The target is a TfoX N-terminal domain-containing protein from Alphaproteobacteria.

Target sequence: MAIDEELSARVRDRLEGLEGLGEKKMFGGLCFLVNGHMVVAVSRRKSGEGSYLFRIGKENADAAKKLGRSEPMVHGGRKMSGFYYVDADDVSDAHFEEWISVAVENAFSLPPKA

Starting nanobody binder, numbered sequentially along its chain: QLQLVESGGGLVQAGGSLRLSCTASGSTNFMGWFRQGPGKEREFVAYINEGGSRIYYADSVKGRFTISRDNAKNTLYLQMNSLKSEDTAVYYCAAYYWSSLSLRLVWGKGTRVTVSS

Co-folded model of the target and the binder:
Amino acid sequence: MAIDEELSARVRDRLEGLEGLGEKKMFGGLCFLVNGHMVVAVSRRKSGEGSYLFRIGKENADAAKKLGRSEPMVHGGRKMSGFYYVDADDVSDAHFEEWISVAVENAFSLPPKA
Amino acid sequence: QLQLVESGGGLVQAGGSLRLSCTASGSTNFMGWFRQGPGKEREFVAYINEGGSRIYYADSVKGRFTISRDNAKNTLYLQMNSLKSEDTAVYYCAAYYWSSLSLRLVWGKGTRVTVSS
Repeated sequence: MAIDEELSARVRDRLEGLEGLGEKKMFGGLCFLVNGHMVVAVSRRKSGEGSYLFRIGKENADAAKKLGRSEPMVHGGRKMSGFYYVDADDVSDAHFEEWISVAVENAFSLPPKA
Repeated sequence: QLQLVESGGGLVQAGGSLRLSCTASGSTNFMGWFRQGPGKEREFVAYINEGGSRIYYADSVKGRFTISRDNAKNTLYLQMNSLKSEDTAVYYCAAYYWSSLSLRLVWGKGTRVTVSS
């Protein structure tokens, strides 16, 4: 399983001050967690594009609409509420920070996992 | 580094009310309340985003507690009504903000709430 080390390291640097930060390998990428809840998964497609998958929670679909430039996650023809793909090579620092903020808010609203 | 100072804790009888305050030394993106009861782990109570458009409560306090903030004063509030003995805890203010390029989470030192039955 190949992880994009450079892209993952950049995300790690943005999050290193968070208490309860964890990492877990996922399908082709690296997932960052807060208190055991996914915040963002970082991967690179075979075609070369970097990709973020943010978990912002189903209550925050309006935030995704306002941010734009994202696609809902679809798995097996089913929309996965609260999960959004963002092109990591196209997102501005300001939009990245907003995506992360909503994802971290969502993670903090959930009971901690062991 | 941003600093958070809680106040408003104290001793109150079951069924009573208290209002907690938390003043931040600067602007924040997210603010919230957590609590740690005797022999328990710290648990989420409530949070509010900068604009007040995203507010969430733990199920155990929903309908009884109200979170709010006054951005002009950099102050977070928690109005606690219908207090129960299980609400006895140290209440911590938490905030996150972007410092340089890193997201930071900071905690206050806590304010103690004791609910007597």

All structures and binding outcomes here are computed predictions, not measurements.

Step 1. What happens to binding when R54L/Y56S is made in the starting design, our initial template?

Prediction: It likely goes down sharply. In the template, binder R54 forms a salt bridge with target E105 and rests on V102, while binder Y56 lies against target E59 and S109 and hydrogen-bonds to N60. The variant has no reliable bound pose. Leucine lacks the charge and serine the reach, so either could be responsible.

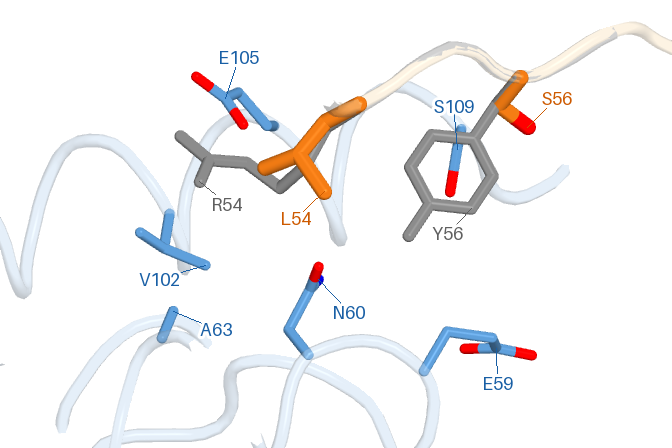
R54L/Y56S on the template's pose near target E59, N60 and E105, with old side chains gray, new ones orange and target residues blue. Throughout, dashed lines are the polar contacts of just the one model drawn; a bond that most other predictions lack is treated as absent in the text.

Step 2. Does Y47H/Y96R leave the binder's affinity intact?

Prediction: No, modelled affinity drops steeply. Binder Y47 sits against target E105 and S109, whereas binder Y96 has no consistent partner at this stage. The variant cannot be placed with confidence. Histidine may cover the target helix less well, or arginine may be unwelcome near hydrophobic target V104 and F108.

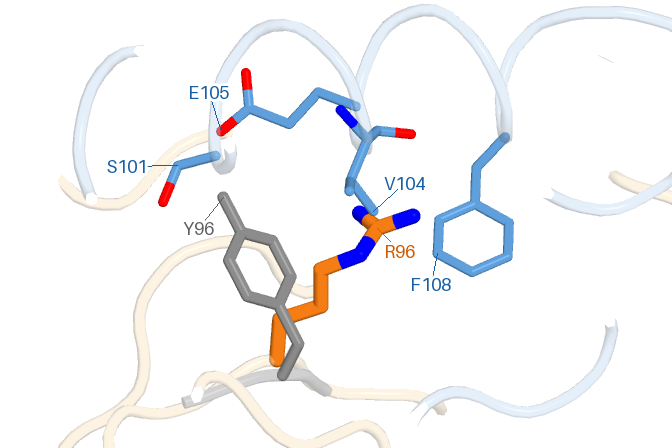
Y96R on the template's pose, with target V104, E105 and F108.

Step 3. Would you keep the G51D/L101G variant or drop it?

Prediction: Keep it; predicted binding improves, and it becomes the template. Binder position 51 makes no lasting contact as either glycine or aspartate. Binder position 101 hydrogen-bonds to target R14 through its backbone, so that bond survives the removal of the leucine side chain. These contacts do not explain the gain, and neither change can be credited alone.

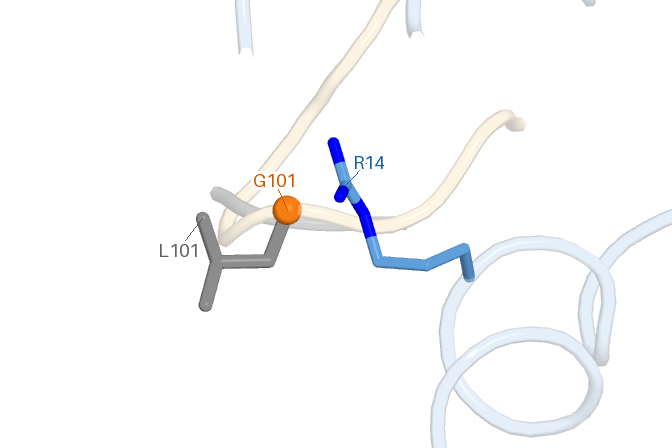
L101G beside target R14.

Step 4. How does S102D look for binding?

Prediction: Poor; computed binding deteriorates badly. Binder S102 hydrogen-bonds to the backbone of target D13 and R14, and with aspartate no dependable complex emerges. A carboxylate cannot donate a hydrogen bond as the serine hydroxyl can, and it would bring negative charge close to target D13 and E16.

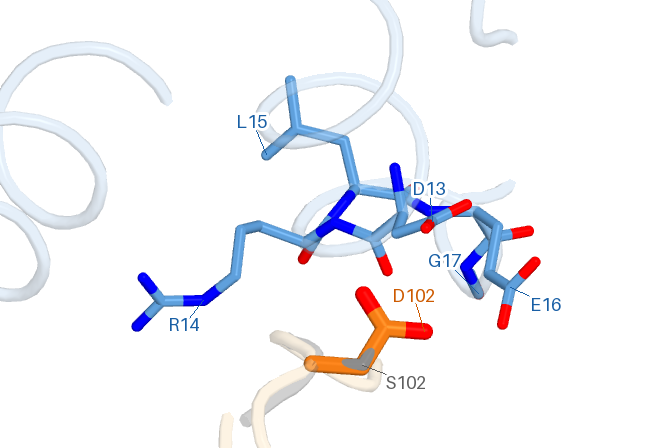
S102D on the template's pose, with target D13, R14 and E16.

Step 5. How does R54Y/Y56W compare with the template?

Prediction: It probably underperforms by a wide margin. In this template, binder R54 pairs with both target E98 and E105, and binder Y56 touches target E59 and hydrogen-bonds to N60. The variant's placement is uncertain. Tyrosine cannot replace the salt bridges, and tryptophan may be too bulky beside the target loop.

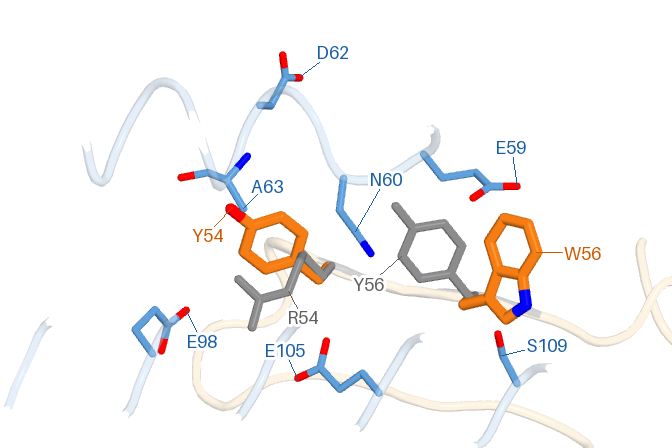
R54Y/Y56W on the template's pose, with target E59, N60, E98 and E105.

Step 6. What happens to binding in the Y47N/G101E variant?

Prediction: It likely falls a long way. Binder Y47 leans on target E105, and the backbone of binder G101 bonds to target R14; neither contact can be followed in the variant, whose pose is unreliable. Losing the aromatic ring may cost packing, and an added glutamate may suit this acidic surface poorly.

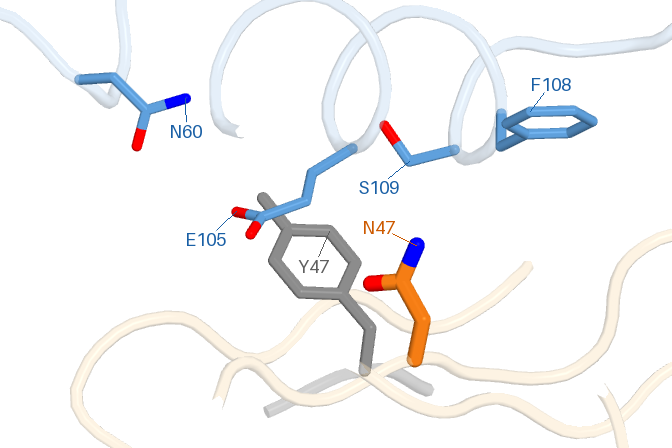
Y47N with target N60, E105, F108 and S109.

Step 7. Does S102E leave affinity intact?

Prediction: No, expected affinity drops heavily. The template's serine bonds to the backbone of target D13 and R14, while the glutamate variant finds no convincing fit. Both acids now fail at this binder position despite their different lengths, which points to repulsion from target D13 and E16.

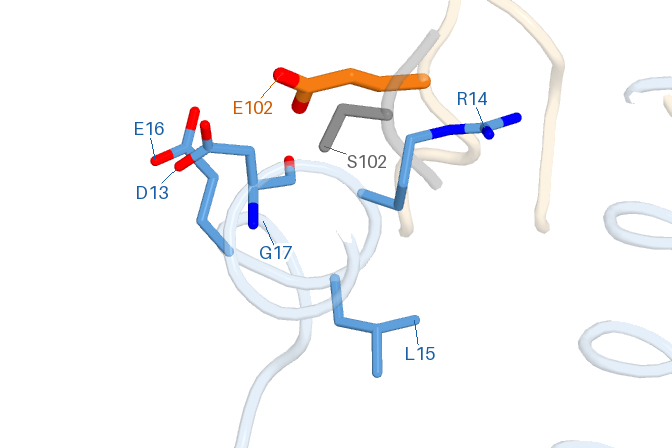
S102E on the template's pose, with target D13, R14 and E16.

Step 8. Would you keep F30K or drop it?

Prediction: Drop it; modelled binding suffers greatly. Binder F30 lies against target E105, so lysine might seem to offer a salt bridge, yet no trustworthy pose results. The ring probably supplies a broad nonpolar surface against the helix that a flexible, charged chain cannot reproduce.

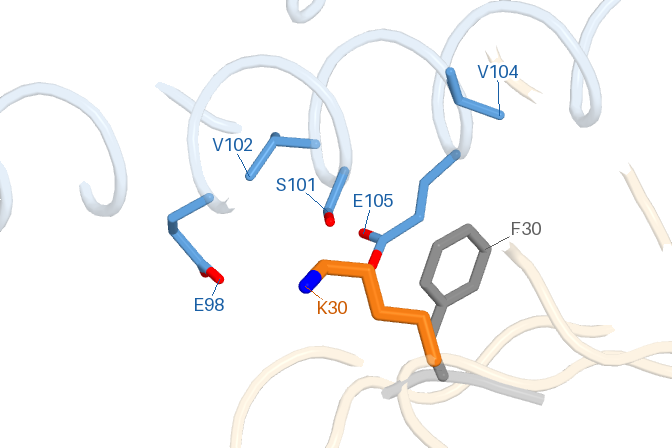
F30K on the template's pose, with target S101, V104 and E105.

Step 9. How does Y96T/W98R look for binding?

Prediction: Very poor; predicted binding is far weaker. Binder Y96 now covers target L18, V104 and F108, and binder W98 fits against target R14, E97 and I100 while hydrogen-bonding to S101. The variant has no well-defined docking position. Removing both rings probably strips away much of this packing, and arginine may also repel target R14.

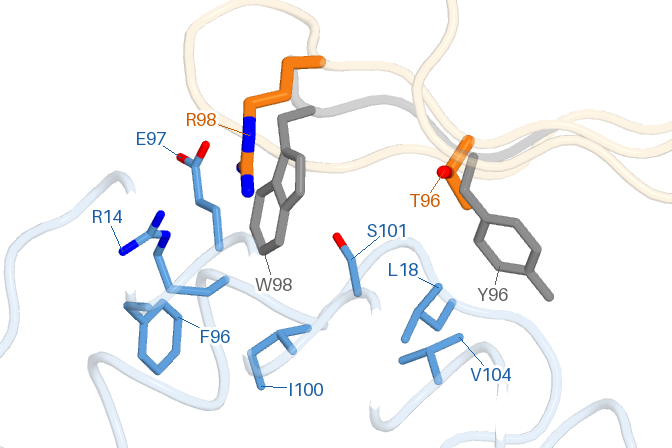
Y96T/W98R on the template's pose, with target R14, L18, I100 and V104.

Step 10. How does N49Q/R54I fare against the template?

Prediction: It probably falls far short. Binder N49 only grazes target E105, whereas binder R54 makes salt bridges to target E98 and E105. The new residues cannot be located reliably. Losing the arginine is a plausible cause, in keeping with steps 1 and 5, although each of these variants also carries a second change.

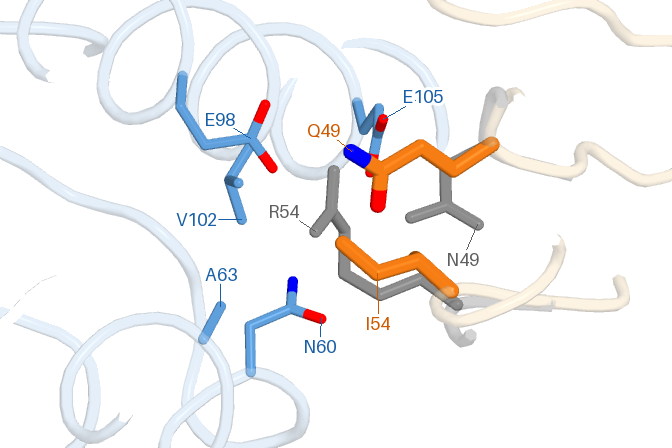
N49Q/R54I on the template's pose, with target E98, V102 and E105.

Step 11. What happens to binding with Y56L/L103Y?

Prediction: It likely goes down a great deal. Binder L103 makes a backbone-to-backbone hydrogen bond with target R14 and tucks its side chain against L18 and V104. The variant yields no credible complex. Tyrosine may crowd that hydrophobic spot, while leucine at binder position 56 offers no polar group to target E59 or N60.

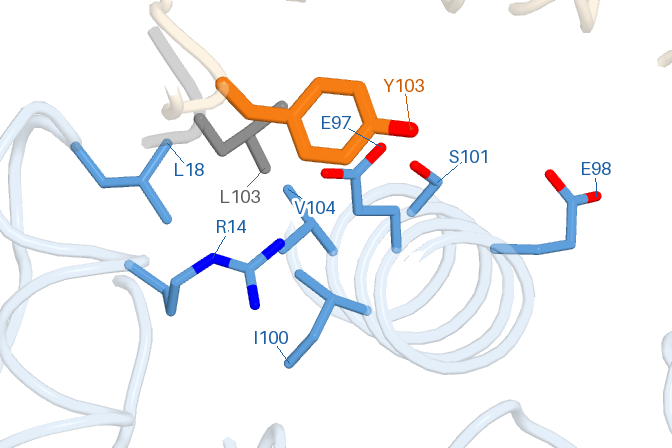
L103Y on the template's pose, with target R14, L18 and V104.

Step 12. Does N29G/S102R leave affinity intact?

Prediction: No, computed affinity actually increases, and this variant is the new template. Binder position 29 has no regular target contact before or after. Binder R102 keeps serine's hydrogen bond to the target D13 backbone, gives up the one to R14, and lies along both residues. Elsewhere, binder F30 reaches target V104, binder R104 bonds to the target E16 backbone, and binder L105 meets target E19. A long, positive side chain plausibly suits this acidic stretch, though N29G may contribute.

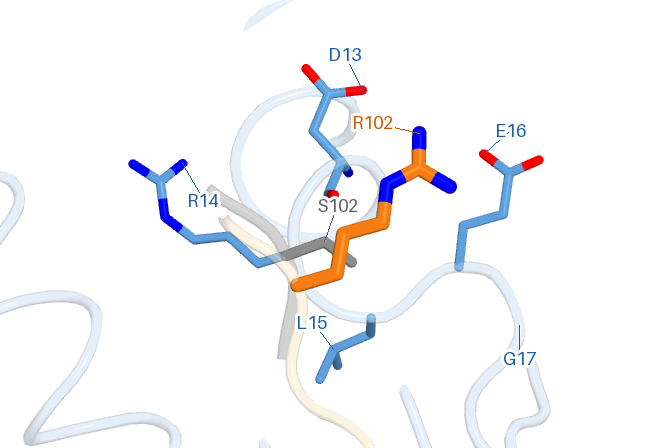
S102R with target D13, R14 and E16.

Step 13. Would you keep G101R/R102L or drop it?

Prediction: Either way; modelled binding hardly shifts, and the template stays. Binder G101 only brushes target R14. Arginine there packs against R14, bonds to it through the backbone and forms a salt bridge with target D93, but also brings two positive charges together. Binder L102 still touches target R14 but loses D13. The gains and losses may cancel.

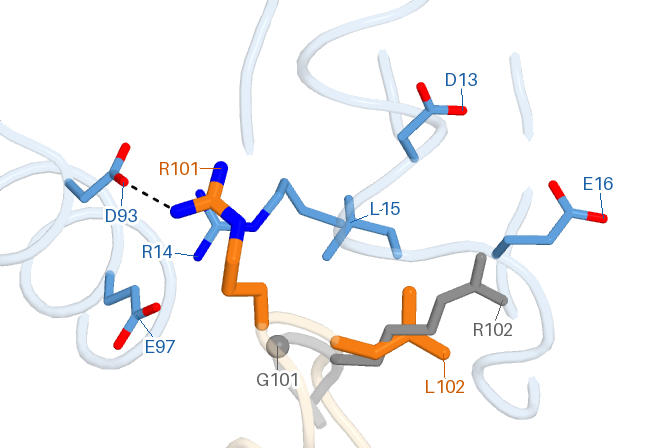
G101R/R102L with target D13, R14 and D93.

Step 14. How does Y96L look for binding?

Prediction: Unremarkable, with predicted binding about the same, so the change is not carried forward. Leucine retains tyrosine's contacts with target V104 and F108 and trades L18 for E105. Binder R54 gains a hydrogen bond to target N60 as binder Y56 loses one, and binder F30 and Y47 lose touch with target V104 and E105, respectively. A sizeable hydrophobic side chain seems sufficient at position 96, even without a ring.

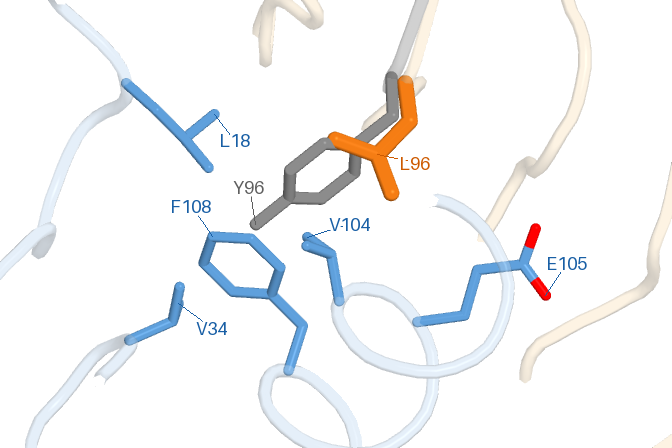
Y96L with target L18, V104, E105 and F108.

Step 15. How does F30Y/R102H measure up to the template?

Prediction: It probably underperforms. Binder Y30 adds a hydrogen bond to target E98 but leaves V104, and binder H102 holds target D13 but no longer lies on R14. Binder Y96 and W98 pick up contacts with target E105 and E97. However, binder R54 loses its salt bridge to target E105, and packing on target L18 and E19 is reduced. The new contacts apparently do not repay those losses.

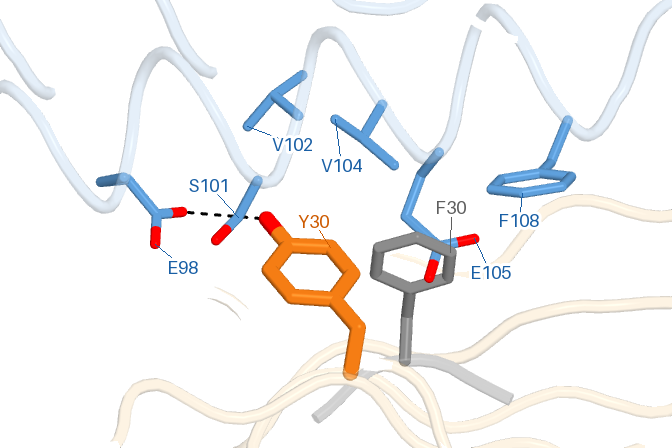
F30Y with target E98, S101, V104 and E105.

Step 16. What happens to binding in the N49Y/W98N variant?

Prediction: It likely plunges. Binder N49 makes only a glancing contact with target E105, but binder W98 spans target R14, E97, I100 and S101. No secure pose is found for the variant. Asparagine is probably too small to stand in for tryptophan, and tyrosine at position 49 may add crowding.

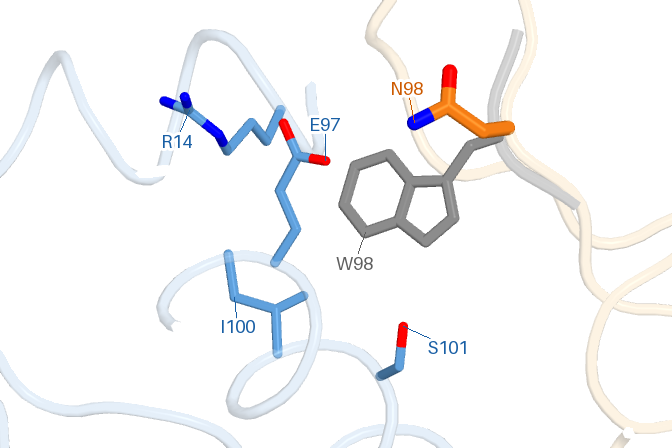
W98N on the template's pose, with target R14, E97, I100 and S101.

Step 17. Does Y56Q leave affinity intact?

Prediction: No, expected affinity in fact rises, and the change joins the template. Binder Q56 stays against target E59 but lacks tyrosine's hydrogen bond to N60, while binder R54 now settles against that asparagine. The bond therefore looks dispensable, and a slimmer, neutral polar side chain may give R54 room to fit better.

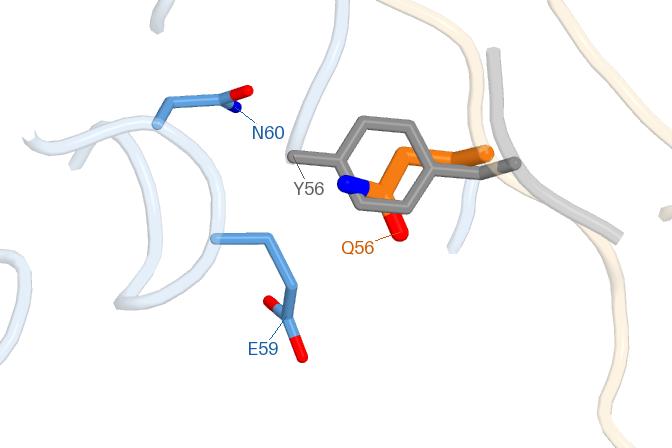
Y56Q with target E59 and N60.

Step 18. Would you keep Q56E or drop it?

Prediction: Drop it; computed binding suffers severely. Where binder Q56 rests on target E59, glutamate only skims E59 and S109. The two side chains are almost the same shape, so repulsion from E59 is the likely cause. A new salt bridge between binder R102 and target E16 does not compensate.

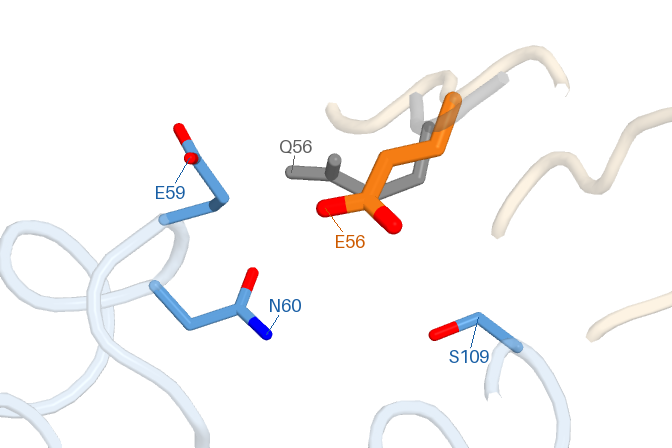
Q56E with target E59, N60 and S109.

The best design in the series is the template from step 17, carrying N29G/G51D/Y56Q/L101G/S102R. It is predicted to bind far better than the starting design, with a confidently modelled interface.

Final sequence: QLQLVESGGGLVQAGGSLRLSCTASGSTGFMGWFRQGPGKEREFVAYINEDGSRIQYADSVKGRFTISRDNAKNTLYLQMNSLKSEDTAVYYCAAYYWSSGRLRLVWGKGTRVTVSS

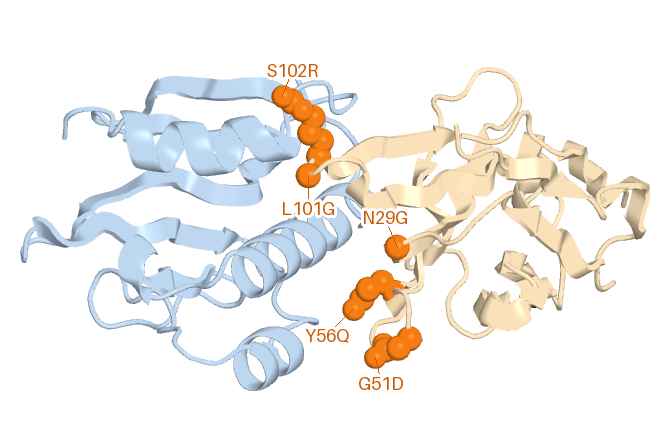
The whole final complex, with the target pale blue, the binder pale orange and side chains that differ from the start as orange spheres.

Against this target, the predictions favor hydrophobic coverage of the helix bearing I100, V104 and F108. Binder F30, F34, Y47, A94 and Y96 gather around target F108, binder W98 covers target I100 and bonds to S101, and binder L103 combines packing on target V104 with a backbone bond to R14. Position 96 accepts leucine, while phenylalanine is preferred at 30. Y47, W98 and L103 look worth preserving, although they are replaced only in paired changes.

Around that core, the predictions favor side chains that complement an acidic surface: arginine at binder position 54 for target E98 and E105, neutral glutamine at 56 beside target E59, and arginine at 102 near target D13 and E16, with leucine tolerated there alongside binder R101. They argue against acids at binder positions 56 and 102, lysine at 30, and giving up established packing or salt bridges for an extra hydrogen bond.